A nanobody against a bacterial YbjN domain-containing protein

Our starting design was a 116-residue nanobody, modelled against a helix and neighbouring loops of a bacterial YbjN domain-containing protein. All structures and all effects of sequence changes were inferred by computation rather than measured.

The target sequence: MPKLNTKESIIEFMKQEGFEVKEQKGDVLVLTDEDGFTIFSAINDMQIEFMVDICGEKDLKQDRLLEAYKKLLDMNTEILPTCYGIDNSDSGNSRIVLVDSLALENLDENELQLSLSSLAQNTINAVRMLNPYLINPMSV

The starting nanobody: QLQLVESGGGLVQAGGSLRLSCTASGSAFFMGWFRQGPGKEREFVAYIITRDGSTYYADSVKGRFTISRDNAKNTLYLQMNSLKSEDTAVYYCAASNHLSTEYAVWGKGTRVTVSS

The predicted pose of the binder on its target:
């Protein structure tokens, strides 16, 4: 088994897990698996960062936003190693995201596999919890 | 490009049943059915998460409609039972890798007419 100590070896492992690199935007890779699960990843010499885009803040019922956010925060106590958050990097377009990061030093396949499987499961958990708060489910 | 083709629409008596199919050229994380009745806006019917099979339904169809998917065939189904005249609509298959509305791919639709 190749060591997980370079960007290339990490991408190769993710391909073994069924991911394909669909796009590269600067230092950010967009990877999608055979089920359509999509991860944004930045990999440098020190760490892997993962982010999954769940939905926009604008996709939620605005009069129930506080309820939805409190439930996401509550879930954070149970979804390790992942965490829900809000990405405000695009002004006026706040996104609900799920994140994890891994140090490269002594990274093993079990740690990476746990991160990838947890990201997928907790995306589904967020969709299930958020469904009553969506203005229009899988909205058009 | 992901392509979706619906089939199975037709004329059916109230109280009857009909099964819609949607054949997809590939996979998407979310797959679902929407419908547009005469003079109405397109509305959500049901969706499924391909990864774990979780399903979600509009209140108006709960208990009467069942969404399912055959993974091997990339085919989405909508089993419609106890049909009502209000179910008359063009039914659209939709697929997306995101919950965002801007990224959904749509089929051309299949017409369902429920006669009284």
């Amino acid at each position: 088994m190749p060591k997980l100590n370079t960007k290339e070896s990490i991408i190769e492992f993710m391909k073994q897990e069924g991911f394909e690199v669909k796009e590269q935007k600067g230092d950010v890779l967009v990877l999608t698996d055979e089920d359509g699960f999509t991860i944004f990843s930045a990999i440098n010499d020190m760490q892997i960062e993962f982010m999954v885009d769940i939905c926009g803040e604008k996709d939620l019922k605005q009069d129930r936003l506080l309820e939805a956010y409190k439930k996401l925060l509550d879930m954070n106590t149970e979804i390790l190693p992942t965490c829900y958050g809000i990405d405000n990097s695009d002004s006026g377009n706040s996104r609900i995201v799920l994140v994890d990061s891994l140090a490269l030093e002594n990274l093993d396949e079990n740690e990476l596999q746990l991160s990838l499987s947890s990201l997928a499961q907790n995306t589904i958990n967020a969709v299930r919890m958020l469904n009553p708060y969506l203005i229009n489910p899988m909205s058009v | 490009q992901l392509q979706l083709v619906e089939s199975g629409g037709g004329l059916v008596q109230a109280g009857g049943s009909l099964r819609l199919s949607c054949t997809a050229s590939g996979s998407a994380f979310f797959m679902g059915w929407f419908r547009q009745g005469p003079g109405k806006e397109r509305e959500f019917v049901a969706y499924i998460i391909t990864r774990d099979g979780s399903t979600y339904y509009a209140d108006s169809v709960k208990g009467r409609f069942t969404i399912s998917r055959d993974n091997a065939k990339n085919t989405l189904y909508l089993q419609m039972n106890s049909l009502k005249s209000e179910d008359t609509a063009v039914y659209y298959c939709a697929a997306s890798n995101h919950l965002s509305t801007e990224y959904a791919v749509w089929g051309k639709g299949t017409r369902v007419t429920v006669s009284s």

Numbering runs sequentially along each chain, without an antibody scheme. The binder's Phe29, Phe30, Tyr47, Ile49 and Tyr56 lay along the target helix bearing Ile124, Val127 and Asn131. To one side, binder Arg51 formed salt bridges with target Asp33 and Asp35. To the other, binder Phe34, Phe44 and Thr101 met the target's tail, from Pro137 to Val140. This was our first working design, meaning the best so far, from which each variant was made and against which it was judged.

1. Next to the working design, the p.Ser100Arg variant was predicted to bind worse. Binder Ser100 had only grazed target Asp59 and Ser139. With the long, positively charged arginine there, the complex could not be placed reliably, so we had no new contacts to explain the loss. Serine stayed.

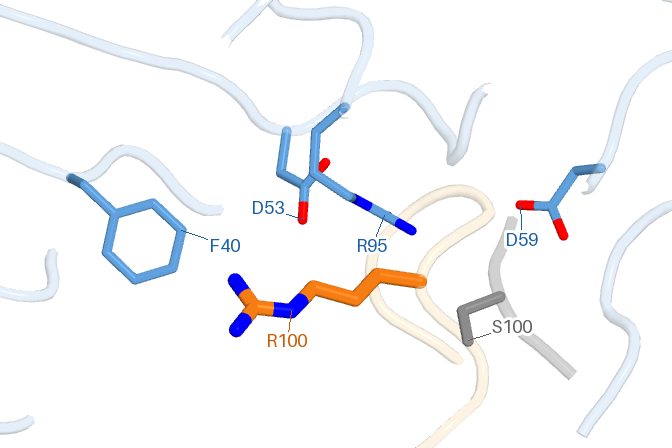
The p.Ser100Arg change, with the old side chain in gray, the new one in orange, and target Phe40, Asp53, Asp59 and Arg95 in blue. Dashes in these pictures mark polar contacts in a single prediction; the text follows the consensus of the predictions, so the two can differ.

2. For p.Tyr56Asp with p.Asn97Leu, the predicted outcome was a large loss of affinity. Binder Tyr56 had rested against target Arg128 and Asn131, and binder Asn97 against target Gly36. The variant gave up both an aromatic ring and a polar amide, and its binding position was uncertain. This comparison could not divide the blame, and neither change was kept.

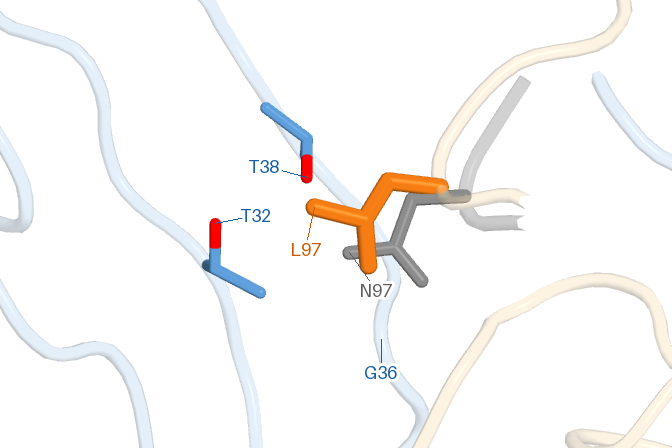
The p.Asn97Leu change, with target Thr32, Gly36 and Thr38.

3. When p.Arg51Ile was assessed, it was expected to bind far less strongly than the working design. Binder Arg51 had done two jobs, pairing with target Asp33 and Asp35 while lying against Ala120 and Ile124. No dependable arrangement emerged for the variant, but isoleucine cannot form salt bridges, which makes their loss a plausible cause. Arginine remained.

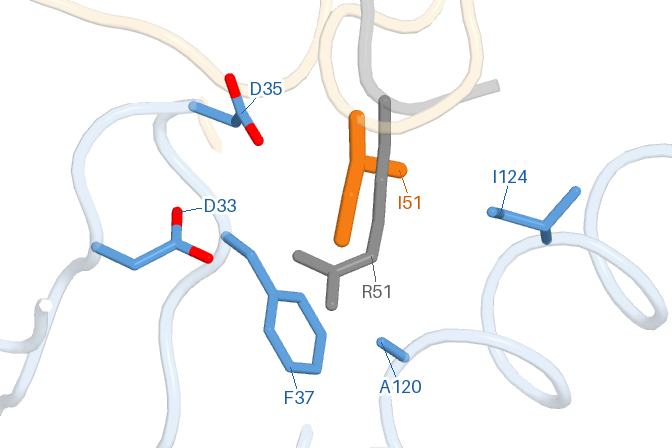
The p.Arg51Ile change, with target Asp33, Asp35, Ala120 and Ile124.

4. The computed effect of p.His98Phe on binding was favorable. Binder His98 had scarcely reached target Asp53, whereas phenylalanine settled against Thr38 and Phe40 on a target strand. The nonpolar ring probably buried that patch better than histidine could. Binder Arg51 lost some packing against target Asp35 but kept the salt bridge, and this variant became the working design.

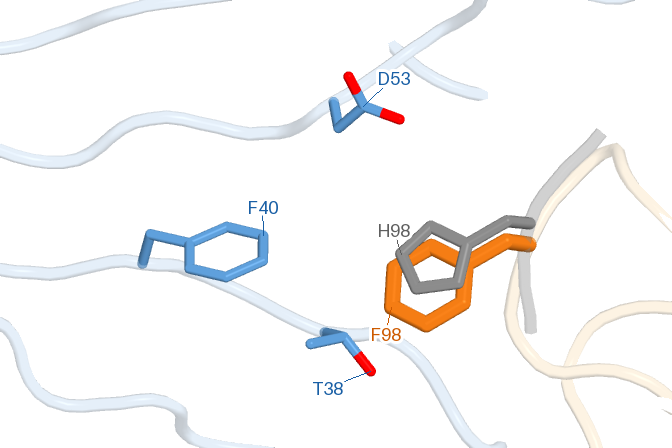
The p.His98Phe change, with target Thr38, Phe40 and Asp53.

5. The variant combining p.Arg51Tyr and p.Leu99Ile was predicted to bind much less tightly. Binder Tyr51 still touched target Ala120 and Ile124, but the salt bridges were gone. Binder Ile99 kept the contacts leucine now had with target Val127 and Leu134, adding Cys55 and a backbone hydrogen bond with Met138. Given variant 3, the missing charge was the likelier culprit, although the changes were not separated here. Both were dropped.

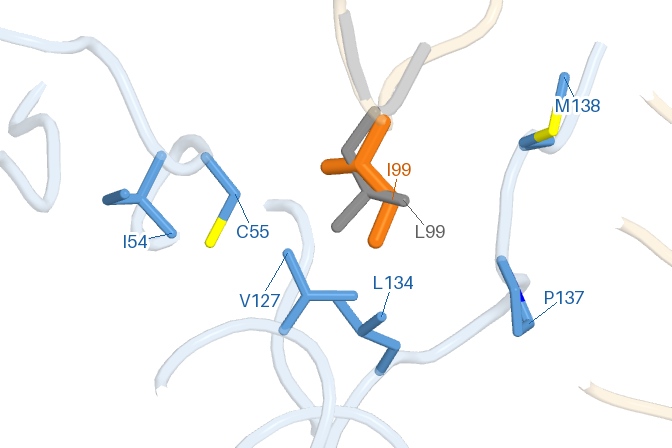
The p.Leu99Ile change, with target Cys55, Val127, Leu134 and Met138.

6. For p.Ser27Tyr against this target, the prediction was favorable. Binder Ser27 had brushed target Glu34 and Asp35, and tyrosine merely brushed Glu34. Elsewhere, binder Phe34 and Phe44 gained packing against target Val140 and Met138, respectively, while binder Tyr47 lost its hydrogen bond to target Asn131. The local contacts did not explain the gain, but Tyr27 joined the working design.

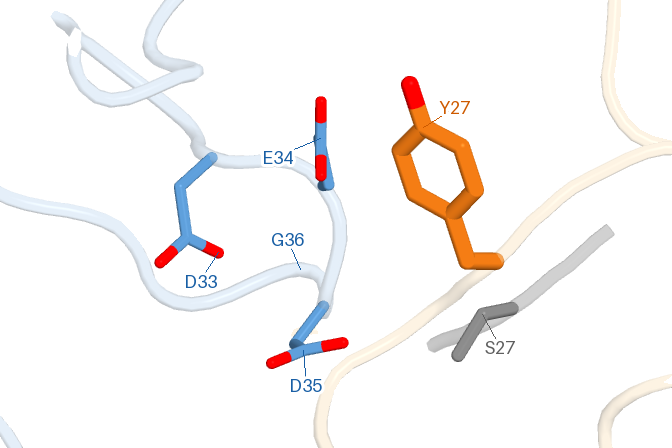
The p.Ser27Tyr change, with target Asp33, Glu34, Asp35 and Gly36.

7. Beside the working design, p.Tyr56Thr with p.Asn97Tyr was modelled as binding far worse. The binder ring that had covered target Arg128 and Asn131 gave way to a short side chain, while a bulky ring replaced the asparagine next to target Gly36. Lost packing or crowding could have contributed, but the modelled complex was too uncertain to tell. Neither change went forward.

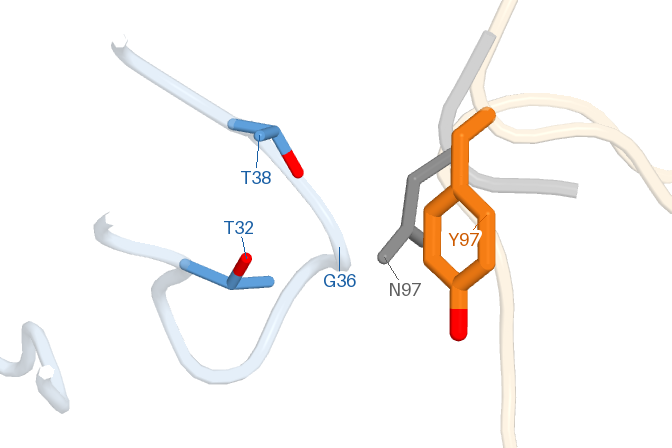
The p.Asn97Tyr change, with target Thr32, Gly36 and Thr38.

8. For p.Tyr27Ser with p.Tyr103Asp, the predicted outcome was a gain of affinity. The restored binder Ser27 formed a hydrogen bond to the backbone of target Glu34, while binder position 103 had no consistent target contact before or after. Notice that this sequence differed from variant 4 only by Asp103, yet it surpassed variant 6, which had itself surpassed variant 4. That pointed to a benefit from Asp103, presumably indirect. Both changes were carried forward.

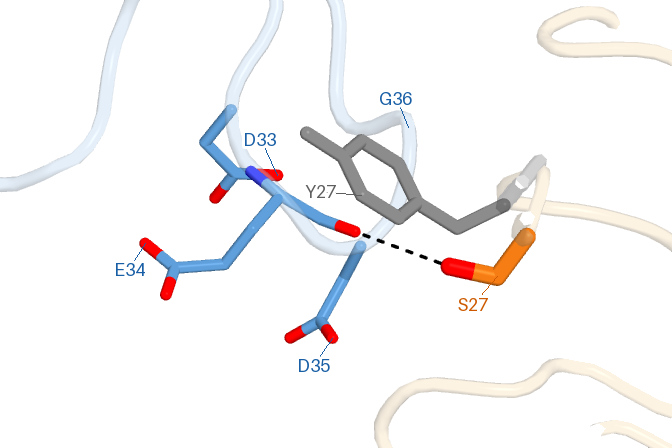
The p.Tyr27Ser change, with target Asp33, Glu34, Asp35 and Gly36.

9. On assessment, p.Ser100Lys was expected to bind less strongly than the working design. Binder Ser100 had lightly touched target Met138 and Ser139, and lysine made only glancing contact with target Arg95 and Ser139. Binder Phe29 also lost its packing against target Ile124. A long, positive side chain may have been unwelcome near Arg95, which would fit the arginine in variant 1 too. Serine was retained.

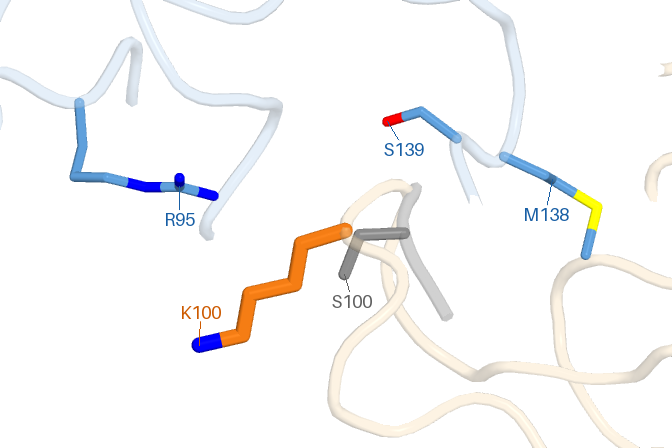
The p.Ser100Lys change, with target Arg95, Met138 and Ser139.

10. The computed effect of p.Thr101Met on binding was unfavorable. Binder Thr101 had nestled against target Met138 and Val140, with hydrogen bonds from both its backbone and its side chain to the backbone of target Ser139. Methionine lay against Met138 and Ser139 without those bonds. Threonine's hydroxyl probably helped hold the target's tail in place, and threonine stayed.

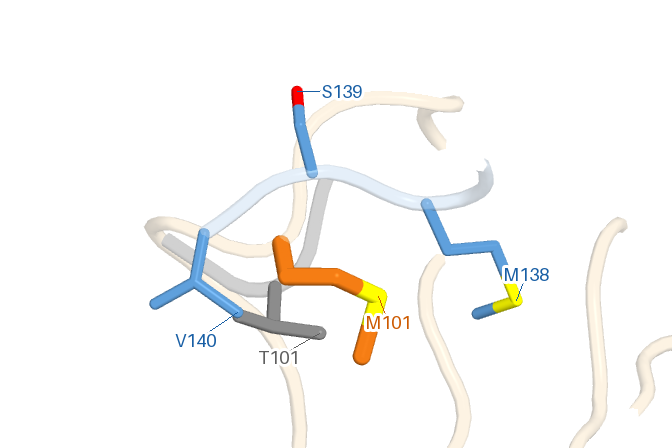
The p.Thr101Met change, with target Met138, Ser139 and Val140.

11. The p.Phe98Asp variant was predicted to bind far less tightly. The binder lost its ring contacts with target Thr38 and Phe40. Aspartate did form a salt bridge with target Arg95, but it also sat close to the negative charge of target Asp53. Repulsion and lost packing apparently outweighed the new pairing, and Phe98 remained.

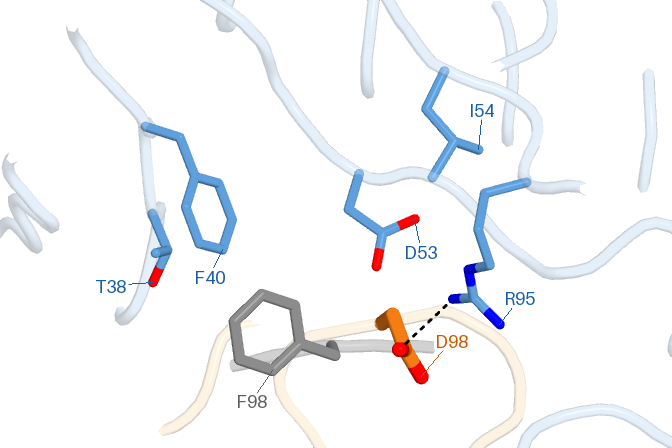
The p.Phe98Asp change, with target Thr38, Phe40, Asp53 and Arg95.

12. For p.Asn97Asp against the target, the prediction was strongly unfavorable. Both binder residues rested on target Gly36, so that contact did not explain the drop. Aspartate has nearly the shape of asparagine, but it adds a charge and its side chain cannot donate a hydrogen bond. Either difference might have mattered, and the change was discarded.

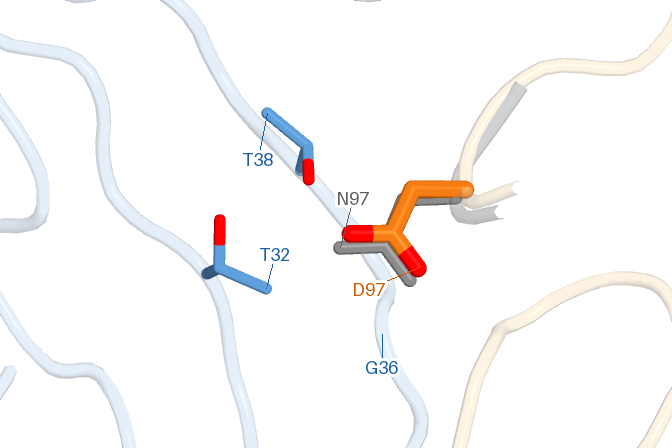
The p.Asn97Asp change, with target Thr32, Gly36 and Thr38.

13. Compared with the working design, p.Asn97Leu on its own was modelled as binding far worse. Leucine also lay against target Gly36, and since it is neutral, charge alone could not account for both results. Perhaps the asparagine amide supported the shape of the binder's loop, although the contacts did not establish that. This change may also have been enough to spoil variant 2. Asn97 was kept.

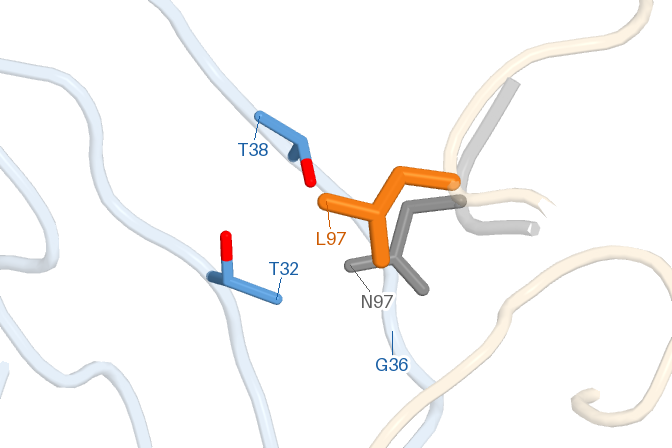
The p.Asn97Leu change, with target Thr32, Gly36 and Thr38.

14. For p.Ala28Ser with p.Leu99Val, the predicted outcome was a large loss of affinity. Binder position 28 only skimmed target Asp35 and Gly36 either way. Binder Leu99 by now rested on target Met138, whereas valine met Cys55 and Leu134, and binder Phe44 also lost contact with Met138. A looser hold on the tail was one possible reason, but neither change was tested alone. Both were set aside.

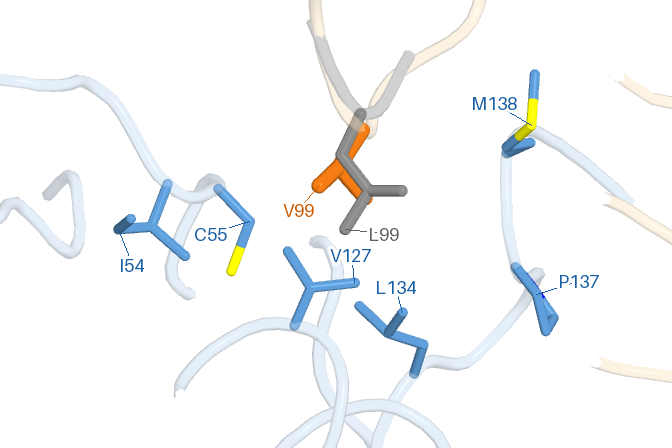
The p.Leu99Val change, with target Cys55, Leu134 and Met138.

15. Assessed together, p.Leu99Phe and p.Thr101Gly gave a variant expected to bind less strongly. Binder Phe99 met target Val127, Asn131 and Leu134 in place of Met138, while binder Ile49 and Tyr56 lost contact with Val127. Binder Gly101 hardly reached the target's tail and lacked threonine's hydrogen bonds to Ser139. That echoed variant 10, though the larger ring might also have contributed. The working design stood.

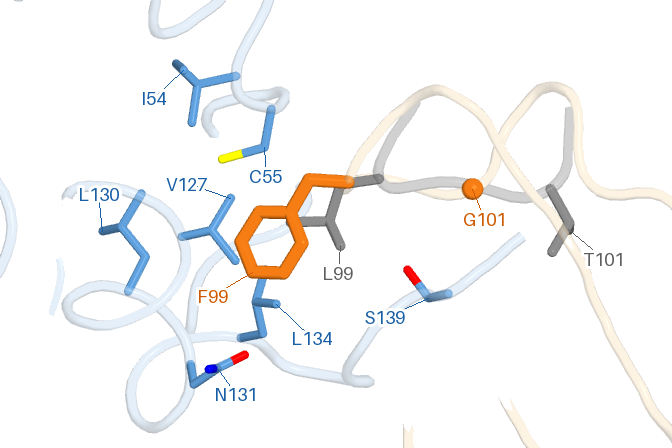
The p.Leu99Phe and p.Thr101Gly changes, with target Val127, Asn131, Leu134 and Ser139.

The best design overall was variant 8, which differed from the start by p.His98Phe and p.Tyr103Asp. It was predicted to bind far better than the starting nanobody, and its interface was modelled with confidence.

The final sequence: QLQLVESGGGLVQAGGSLRLSCTASGSAFFMGWFRQGPGKEREFVAYIITRDGSTYYADSVKGRFTISRDNAKNTLYLQMNSLKSEDTAVYYCAASNFLSTEDAVWGKGTRVTVSS

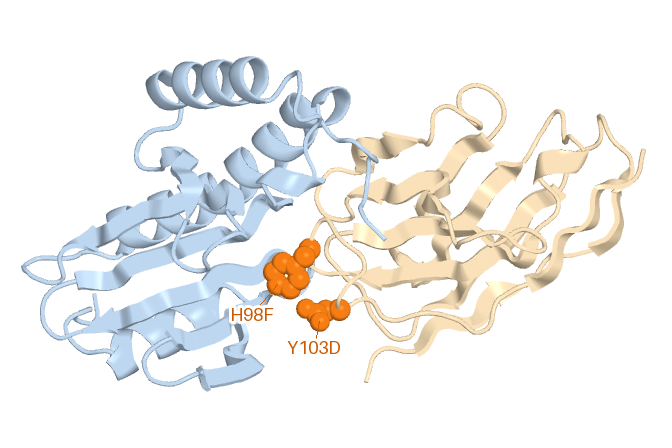
The whole final complex, with the target in pale blue, the binder in pale orange, and the side chains from p.His98Phe and p.Tyr103Asp as orange spheres.

So what did this target want? The predictions favored a binder that covered the helix around target Ile124 and Val127 with aromatic and aliphatic side chains, here Phe29, Phe30, Ile49 and Tyr56, and cradled the target's tail with Phe34, Phe44 and Tyr47. None of those was changed alone, so their roles rested on modelled contacts. The more direct evidence favored arginine at binder position 51 for target Asp33 and Asp35, a nonpolar ring at 98 for target Thr38 and Phe40, asparagine at 97 beside target Gly36, and threonine at 101 to hydrogen-bond with the tail's backbone. Binder Asp103 seemed to help indirectly, while the case for Leu99 came only from paired changes.

In the binder, the predictions argued against removing the charge at 51, placing an acid at 98, putting a long basic side chain at 100, or giving up the amide at 97 or the hydroxyl at 101.